Mutations in a minibinder against a putative phage metallopeptidase domain-containing protein

Target sequence: MSIINKMRYEFAPDLQSIMEDVSKAIFPKVRIDRVRCFRSYGSSSKMTIARCHTIGKLIQKAMNVPPFYALEFISERFDKLDKEEQLKIIIHEIMHIPMSFGGGFRHHDHVCERNIQQKYRLYKKHQLHQLNNFEENLQAGQNERKEKENFFRF

Starting binder sequence: DLVEEALAVLGRILVLRRGAGLSPEEIARSQRRLADRYGLADSAGSREERLIRLLRRVLREEFSDSEEARRVAARIVARALGSPELAERVLAD

Co-folded model of the target and the binder:
């Protein structure tokens, strides 16, 4: 049964959170306050899973504003993927953002499957490192870094 | 209640794993999500048996992507609850 007759976009807080986590961990020059994640519904595309949108550089300059990116995830295709594939697609869309955060898009040739897999593994290693560091500090009788004794009491 | 305490600790561990910094708002959001998803009462067995089943379920679902991360998280939560040996029982299945 088809119930989608019009293209629509909804802010996706769950995807926004993942984008922010990934960016803080492995894309430090991405300004997360200038990136918003959306789900789209009613797309006619049969091949596309996600899109990276931005304002054109000329308009950006005319308005005297920093770059802004909308990451679109096409619900009909994206939501069917498992968590690993979803994360790789999110990484893929962030990778379209220039490393300088200067505007526009990175060229298509710089965003490839090998580089996406490398970033994915880097992010997973970062996540495990955070847990290992915390456990190591706990065994040594120290709270993680200089936190007070309150981490477990929040 | 040990179940509530366990979910609170696990919620903090999930935020810690993200590496994005620990804010009260992020911790509260994580804890509420876990309570909503896993907080249904399990009345079978002893309190300890119920806790172990809860921990096994949460760890398997939330750390399905990394067995090593699951093991580390189990040890952290067991120590936080004052029972380091609990980790072995949770991971034994």
């Amino acid at each position: 049964m088809s119930i989608i007759n019009k293209m629509r976009y909804e802010f996706a807080p769950d995807l926004q959170s993942i984008m922010e986590d990934v960016s803080k961990a492995i894309f430090p020059k991405v300004r997360i306050d200038r990136v918003r994640c959306f789900r789209s519904y009613g797309s006619s595309s049969k091949m596309t899973i996600a899109r990276c949108h931005t304002i054109g550089k000329l308009i950006q300059k005319a308005m005297n504003v920093p770059p802004f990116y909308a990451l679109e995830f096409i619900s009909e295709r994206f939501d069917k993927l498992d968590k690993e594939e979803q994360l790789k697609i999110i990484i893929h869309e962030i990778m379209h953002i220039p490393m300088s955060f200067g505007g526009g898009f990175r060229h298509h040739d710089h965003v490839c499957e090998r580089n996406i897999q490398q970033k994915y593994r880097l992010y997973k290693k970062h996540q495990l490192h955070q847990l290992n560091n915390f456990e190591e500090n706990l065994q040594a009788g120290q709270n993680e870094r200089k936190e007070k004794e309150n981490f477990f009491r929040f | 209640d040990l179940v509530e305490e366990a979910l609170a600790v696990l919620g903090r561990i999930l935020v810690l794993r993200r590496g994005a910094g620990l804010s009260p708002e992020e911790i509260a959001r994580s804890q509420r999500r876990l309570a909503d998803r896993y907080g249904l009462a399990d009345s079978a067995g002893s309190r300890e048996e119920r806790l172990i089943r809860l921990l096994r379920r949460v760890l398997r679902e939330e750390f399905s992507d990394s067995e090593e991360a699951r093991r580390v998280a189990a040890r952290i939560v067991a120590r936080a609850l004052g029972s380091p040996e609990l980790a072995e029982r949770v991971l034994a299945d």

All structures and changes in binding described here are computational predictions, not laboratory measurements.

Design 1. Mutating arginine 75 to glutamate, in helix 4 of the binder, is predicted to weaken binding greatly. In the starting design, Arg75 lies against the target's Glu135 and forms a salt bridge with it. The mutant cannot be placed reliably on the target, so its contacts are unknown, but reversing the charge probably turns an attraction into a repulsion. The starting design is kept.

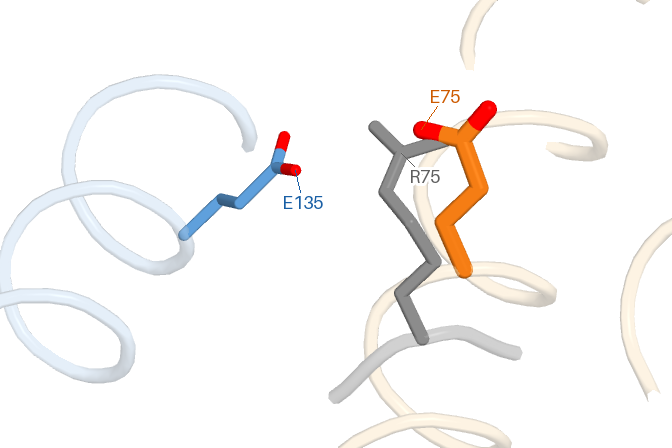
Arginine 75 to glutamate near the target's Glu135, with the old side chain in gray, the new one in orange and target residues in blue. Here and below, any dashes link polar atoms that lie close in one sampled model; the text counts only contacts that most of the models share.

Design 2. Changing glutamate 68 to aspartate, also in helix 4, is predicted to leave binding about the same. Both side chains rest against the target's Leu128. Aspartate keeps the negative charge and is one carbon shorter, so the extra reach of glutamate seems unnecessary here. The mutation is not carried forward.

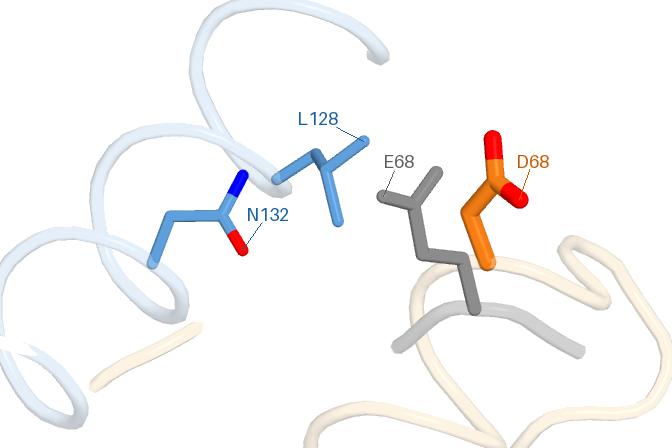
Glutamate 68 to aspartate, with the target's Leu128 and Asn132.

Design 3. With aspartate 65 changed to glutamate and valine 72 to isoleucine, the design is expected to be a weaker binder than the start. Asp65, in the loop before helix 4, makes a salt bridge with the target's Lys124, while Val72, within the helix, sits against the target's Leu131 and Glu135. Each mutation preserves the chemistry and adds a carbon, yet the modelled complex becomes uncertain. One site may have little spare room, though the pair does not reveal which. Both mutations are dropped.

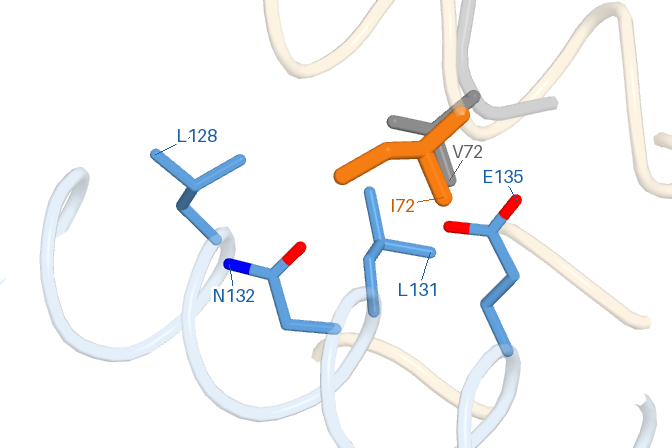
Valine 72 to isoleucine, with the target's Leu128, Leu131, Asn132 and Glu135.

Design 4. Valine 72 to tryptophan, together with arginine 75 to tyrosine, is predicted to weaken binding severely. The original residues, about a turn apart on helix 4, both touch the target's Glu135, and Val72 also meets Leu131. No dependable binding arrangement emerges for the mutant. Tyrosine cannot make the salt bridge, and tryptophan may be too bulky for the space valine fills, so either could be responsible. Neither is kept.

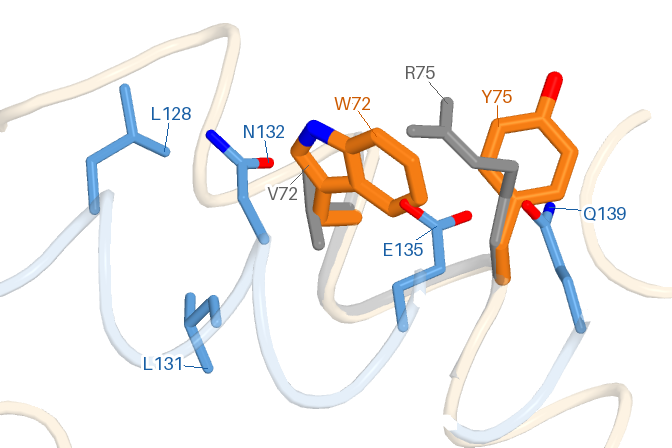
Valine 72 to tryptophan and arginine 75 to tyrosine, laid onto the earlier design's pose, with the target's Leu128, Leu131, Asn132, Glu135 and Gln139.

Design 5. Replacing glutamate 61 with proline in helix 3 gives what is expected to be a much weaker binder. Glu61 only grazes the target's Lys83, and the mutant's position on the target is unresolved. So slight a contact hardly explains the loss. Proline lacks a backbone amide hydrogen and restricts the chain, so it may distort the helix and the loop that follows. Glu61 stays.

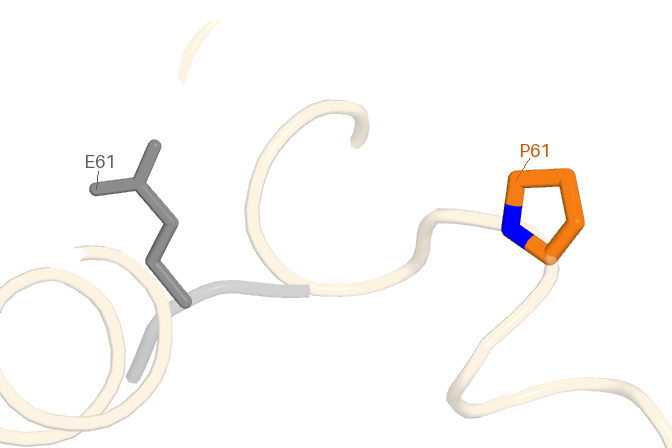
Glutamate 61 to proline, laid onto the earlier design's pose, with no target residue near enough to be drawn.

Design 6. The mutation of arginine 79 to asparagine is predicted to weaken binding. Arg79, further along helix 4, lies against the target's Leu138 and Gln139. Asparagine is shorter, uncharged and relatively unfavorable in helices, but without a trustworthy model of the mutant complex, it is unclear whether any of these properties is the cause. The mutation is discarded.

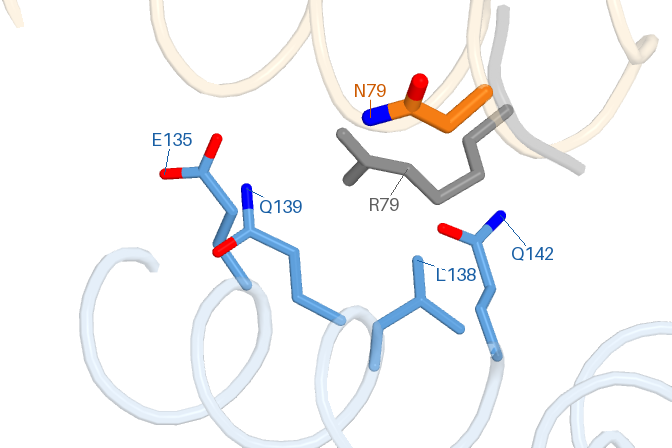
Arginine 79 to asparagine, with the target's Glu135, Leu138, Gln139 and Gln142.

Design 7. Combining alanine 20 to tyrosine with isoleucine 76 to tryptophan is predicted to weaken binding sharply. Ala20, in the loop after helix 1, just brushes the target's Asp21 and Lys24. Ile76, in helix 4, fits against the target's Phe134 and Glu135. With both large rings present, the binder has no well-defined placement. Crowding is a plausible cause, but it cannot be assigned to either site, and neither mutation is retained.

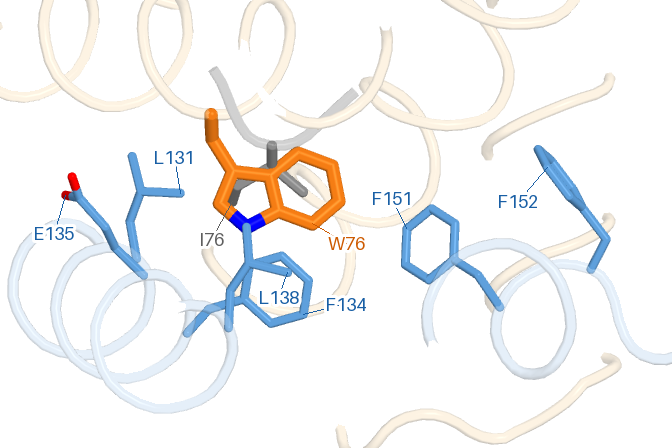
Isoleucine 76 to tryptophan, with the target's Leu131, Phe134, Glu135, Leu138, Phe151 and Phe152.

Design 8. A design carrying glutamate 61 to aspartate and arginine 75 to histidine is expected to be a far weaker binder. Glu61 has only its marginal contact with the target's Lys83, whereas Arg75 supplies the salt bridge to Glu135. The new contacts cannot be read with confidence. Histidine is shorter than arginine and mostly uncharged at neutral pH, so losing the bridge is a likely factor, although Asp61 may contribute. Both are set aside.

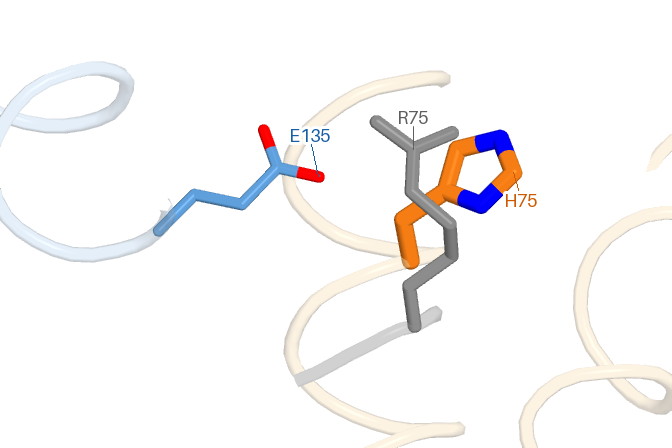
Arginine 75 to histidine beside the target's Glu135.

Design 9. On its own, arginine 75 to valine is predicted to weaken binding by a large margin. Valine is short and nonpolar, cannot pair with the target's Glu135, and yields no reliable complex. Unlike glutamate, it introduces no opposing negative charge, so repulsion is not needed to explain a loss here. All the replacements tried at this position remove a long, positive side chain, which suggests that the salt bridge itself matters. The starting design remains the best design so far.

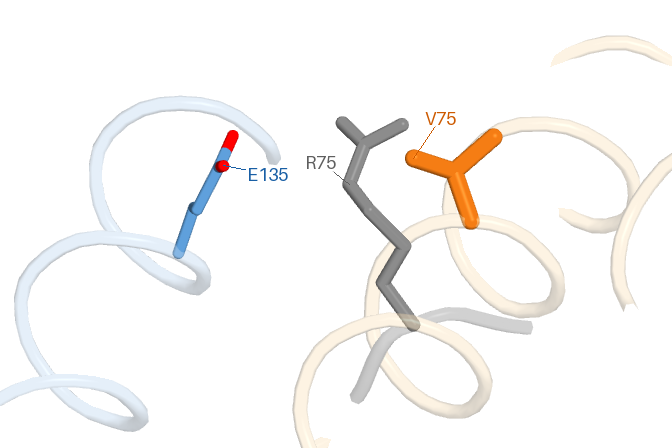
Arginine 75 to valine beside the target's Glu135.

Design 10. Mutating arginine 18 to leucine and aspartate 65 to serine is predicted to weaken binding greatly. Arg18, in helix 1, forms a salt bridge with the target's Asp21, and Asp65 forms one with the target's Lys124. Neither neutral replacement can make such a pair, and the mutant's binding mode is uncertain. The result suggests that at least one of these charges is important, without separating them. Neither mutation is kept.

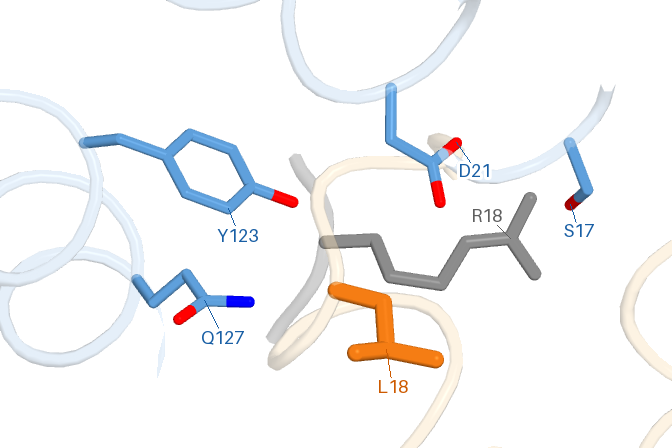
Arginine 18 to leucine, laid onto the earlier design's pose, with the target's Ser17, Asp21, Tyr123 and Gln127.

Design 11. Changing alanine 69 to glutamine in helix 4 is predicted to strengthen binding greatly. Ala69 scarcely reaches the target's Leu128 and Leu131. Gln69 lies against both leucines and Gln127, and it hydrogen bonds to Gln127 and to the backbone of the target's Lys124. Glutamine appears to suit this mixed surface because its carbon chain fills space beside the leucines while its amide finds polar partners. Nearby, the binder's Glu62 gains a salt bridge with the target's Lys83, and Asp65 comes against the target's Glu84. This becomes the best design so far.

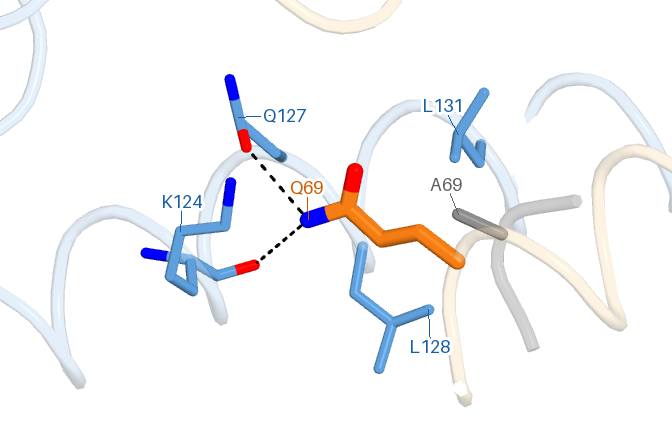
Alanine 69 to glutamine, with the target's Lys124, Gln127, Leu128 and Leu131.

Design 12. Added to design 11, leucine 22 to methionine makes no appreciable difference to predicted binding. The position lies in the loop after helix 1, and neither residue has a persistent contact with the target. Exchanging hydrophobic side chains of similar size presumably changes little there. Leu22 is kept.

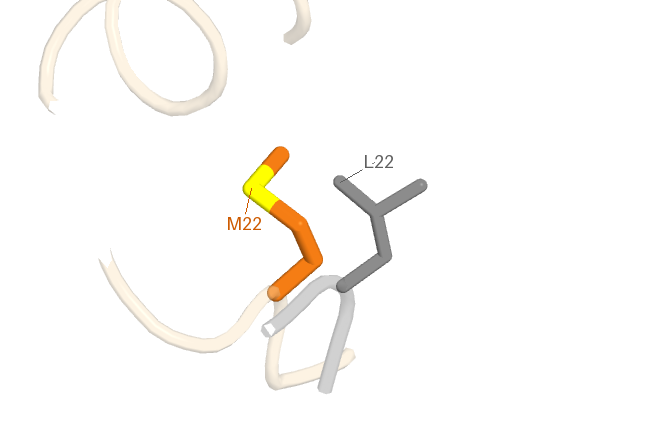
Leucine 22 to methionine, with no target residue near enough to be drawn.

Design 13. With serine 64 changed to arginine and arginine 79 to glutamate, the design is expected to bind about as well as design 11. Loop position 64 stays peripheral, grazing the target's Glu84 instead of Lys83. In design 11, Arg79 touches the target's Leu138, Gln139 and Gln142 and hydrogen bonds to Gln142; Glu79 keeps only the Leu138 contact. Meanwhile, the binder's Asp65 gains a hydrogen bond to the target's Tyr120 and closer contact with Lys124. Gains and losses may cancel, or Arg79 may matter little once Gln69 is present. Neither mutation is adopted.

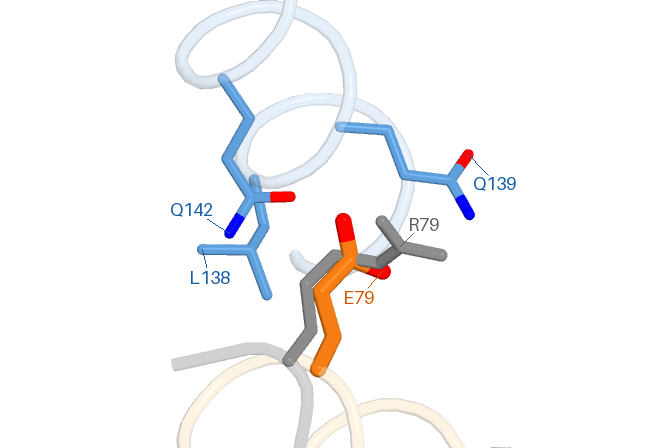
Arginine 79 to glutamate, with the target's Leu138, Gln139 and Gln142.

Design 14. Leucine 16 to alanine, paired with serine 83 to glycine, is predicted to strengthen binding relative to design 11. Leu16, in helix 1, lies against the target's Gln130 and Phe134, whereas Ala16 touches only Phe134. The binder's loop position 83 has no lasting target contact as either serine or glycine. Elsewhere, the binder's Leu22 now meets Phe134 and Asp65 meets the target's Lys83, while Glu62 loses its salt bridge with Lys83 and Val72 loses contact with Glu135. A smaller residue at 16 may let the binder settle differently around Phe134, or glycine may ease the loop's conformation, but neither mutation is tested alone. Both join Gln69 in the best design so far.

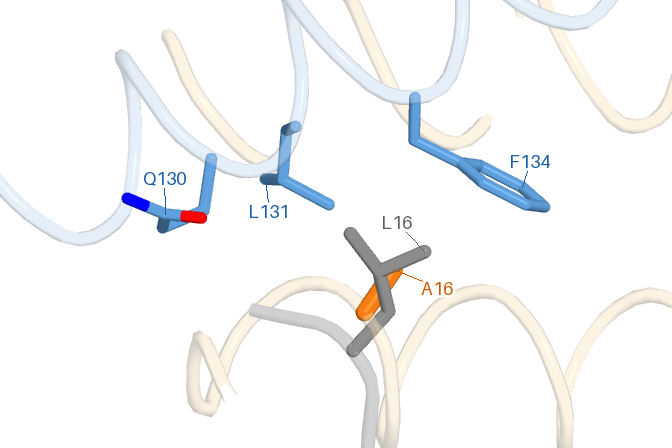
Leucine 16 to alanine, with the target's Gln130, Leu131 and Phe134.

Design 15. Predicted binding is essentially unchanged when arginine 79 is mutated to threonine in design 14. Arg79 here touches the target's Gln139, while Thr79 touches Leu138 instead, and Asp65 loses a backbone hydrogen bond with the target's Tyr120. Together with design 13, this suggests that neither length nor positive charge is essential at 79 in designs containing Gln69. The contacts do not explain why asparagine fares worse in the starting design. Arg79 stays.

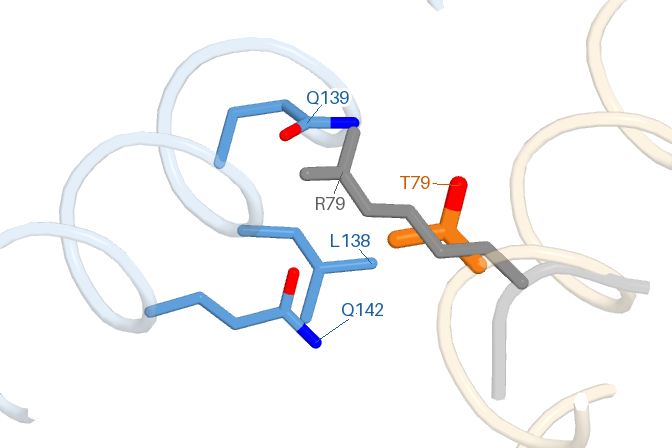
Arginine 79 to threonine, with the target's Leu138, Gln139 and Gln142.

Design 16. Valine 15 to leucine, in helix 1, is expected to give a binder comparable to design 14. Neither side chain makes sustained contact with the target, so the added carbon probably has nothing to offer the interface. The mutation is not carried forward.

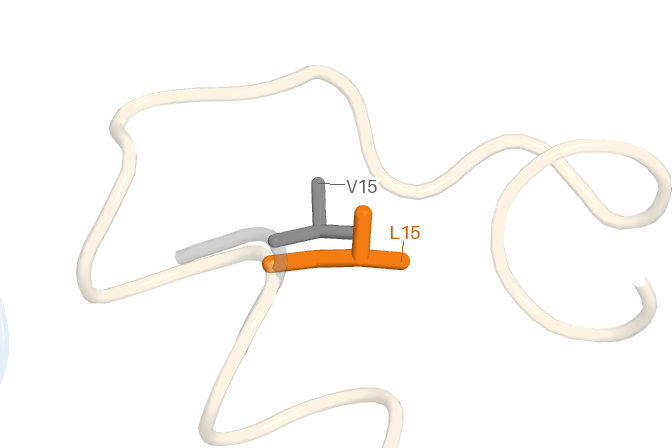
Valine 15 to leucine, with no target residue near enough to be drawn.

Design 17. Leucine 22 to methionine, this time made in design 14, is predicted to neither strengthen nor weaken binding noticeably. Leu22 now rests on the target's Phe134, which Met22 only skims. The binder's Glu61 gains a backbone hydrogen bond with the target's Lys83, while Asp65 loses its backbone hydrogen bond with Tyr120. These shifts may offset each other, or the close fit of Leu22 may contribute little. Design 14 is retained.

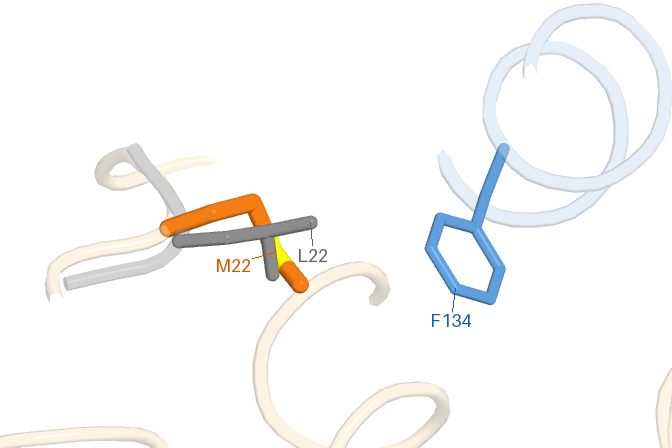
Leucine 22 to methionine beside the target's Phe134.

Design 18. Mutating arginine 18 to phenylalanine gives what is expected to be a weaker binder than design 14. Arg18 hydrogen bonds to the target's Ser17 and makes a salt bridge with Asp21. Phe18 still lies against Asp21 but provides neither interaction. The binder's Glu62 regains its salt bridge with the target's Lys83, while Asp65 loses its contact with Lys83 and its backbone hydrogen bond with Tyr120. A nonpolar ring seems a poor partner for this polar, acidic patch, in keeping with the loss in design 10, which includes Leu18. The mutation is dropped.

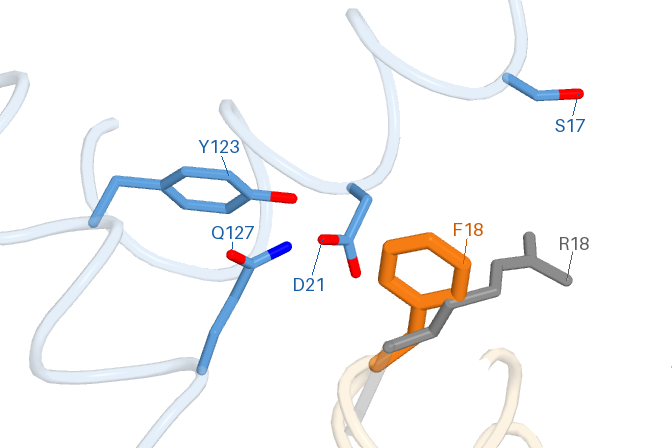
Arginine 18 to phenylalanine, with the target's Ser17, Asp21, Tyr123 and Gln127.

The best design overall is design 14, which carries alanine 69 to glutamine, leucine 16 to alanine and serine 83 to glycine. It is expected to be a much stronger binder than the start, and its interface is modelled with confidence.

Final binder sequence: DLVEEALAVLGRILVARRGAGLSPEEIARSQRRLADRYGLADSAGSREERLIRLLRRVLREEFSDSEEQRRVAARIVARALGGPELAERVLAD

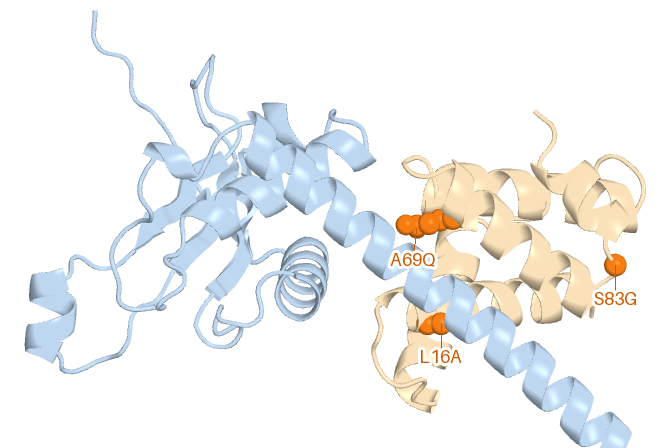
The whole final complex, with the target in pale blue, the binder in pale orange and the side chains that differ from the start as orange spheres.

The predictions favor a binder that lays helices 1 and 4 against the target's helical stretch from Tyr120 to Gln139, combining nonpolar contacts with well-placed polar partners. At binder position 69 they favor glutamine, which covers the target's Leu128 and Leu131 while hydrogen bonding to Gln127 and the Lys124 backbone. They also favor long, positive side chains at 75 and 18, where arginines pair with the target's Glu135 and Asp21. Asp65 supplies a negative partner for the target's Lys124, although it is only ever mutated alongside another residue.

Modest aliphatic side chains complete the modelled interface: the binder's Ile13, Ala16, Leu22 and Ile76 meet the target's Phe134, and Val72 meets Leu131. Alanine at 16 is favored as a pair with glycine at 83. Binder positions 15, 22 and 68 tolerate the conservative changes tried, and 79 accepts threonine, or glutamate alongside Arg64, in designs with Gln69.

The predictions argue against removing the positive charge at 18 or 75, putting proline at 61 and, in the starting design, putting asparagine at 79. On the less direct evidence of paired mutations, they also discourage adding bulk at 20, 65, 72 and 76.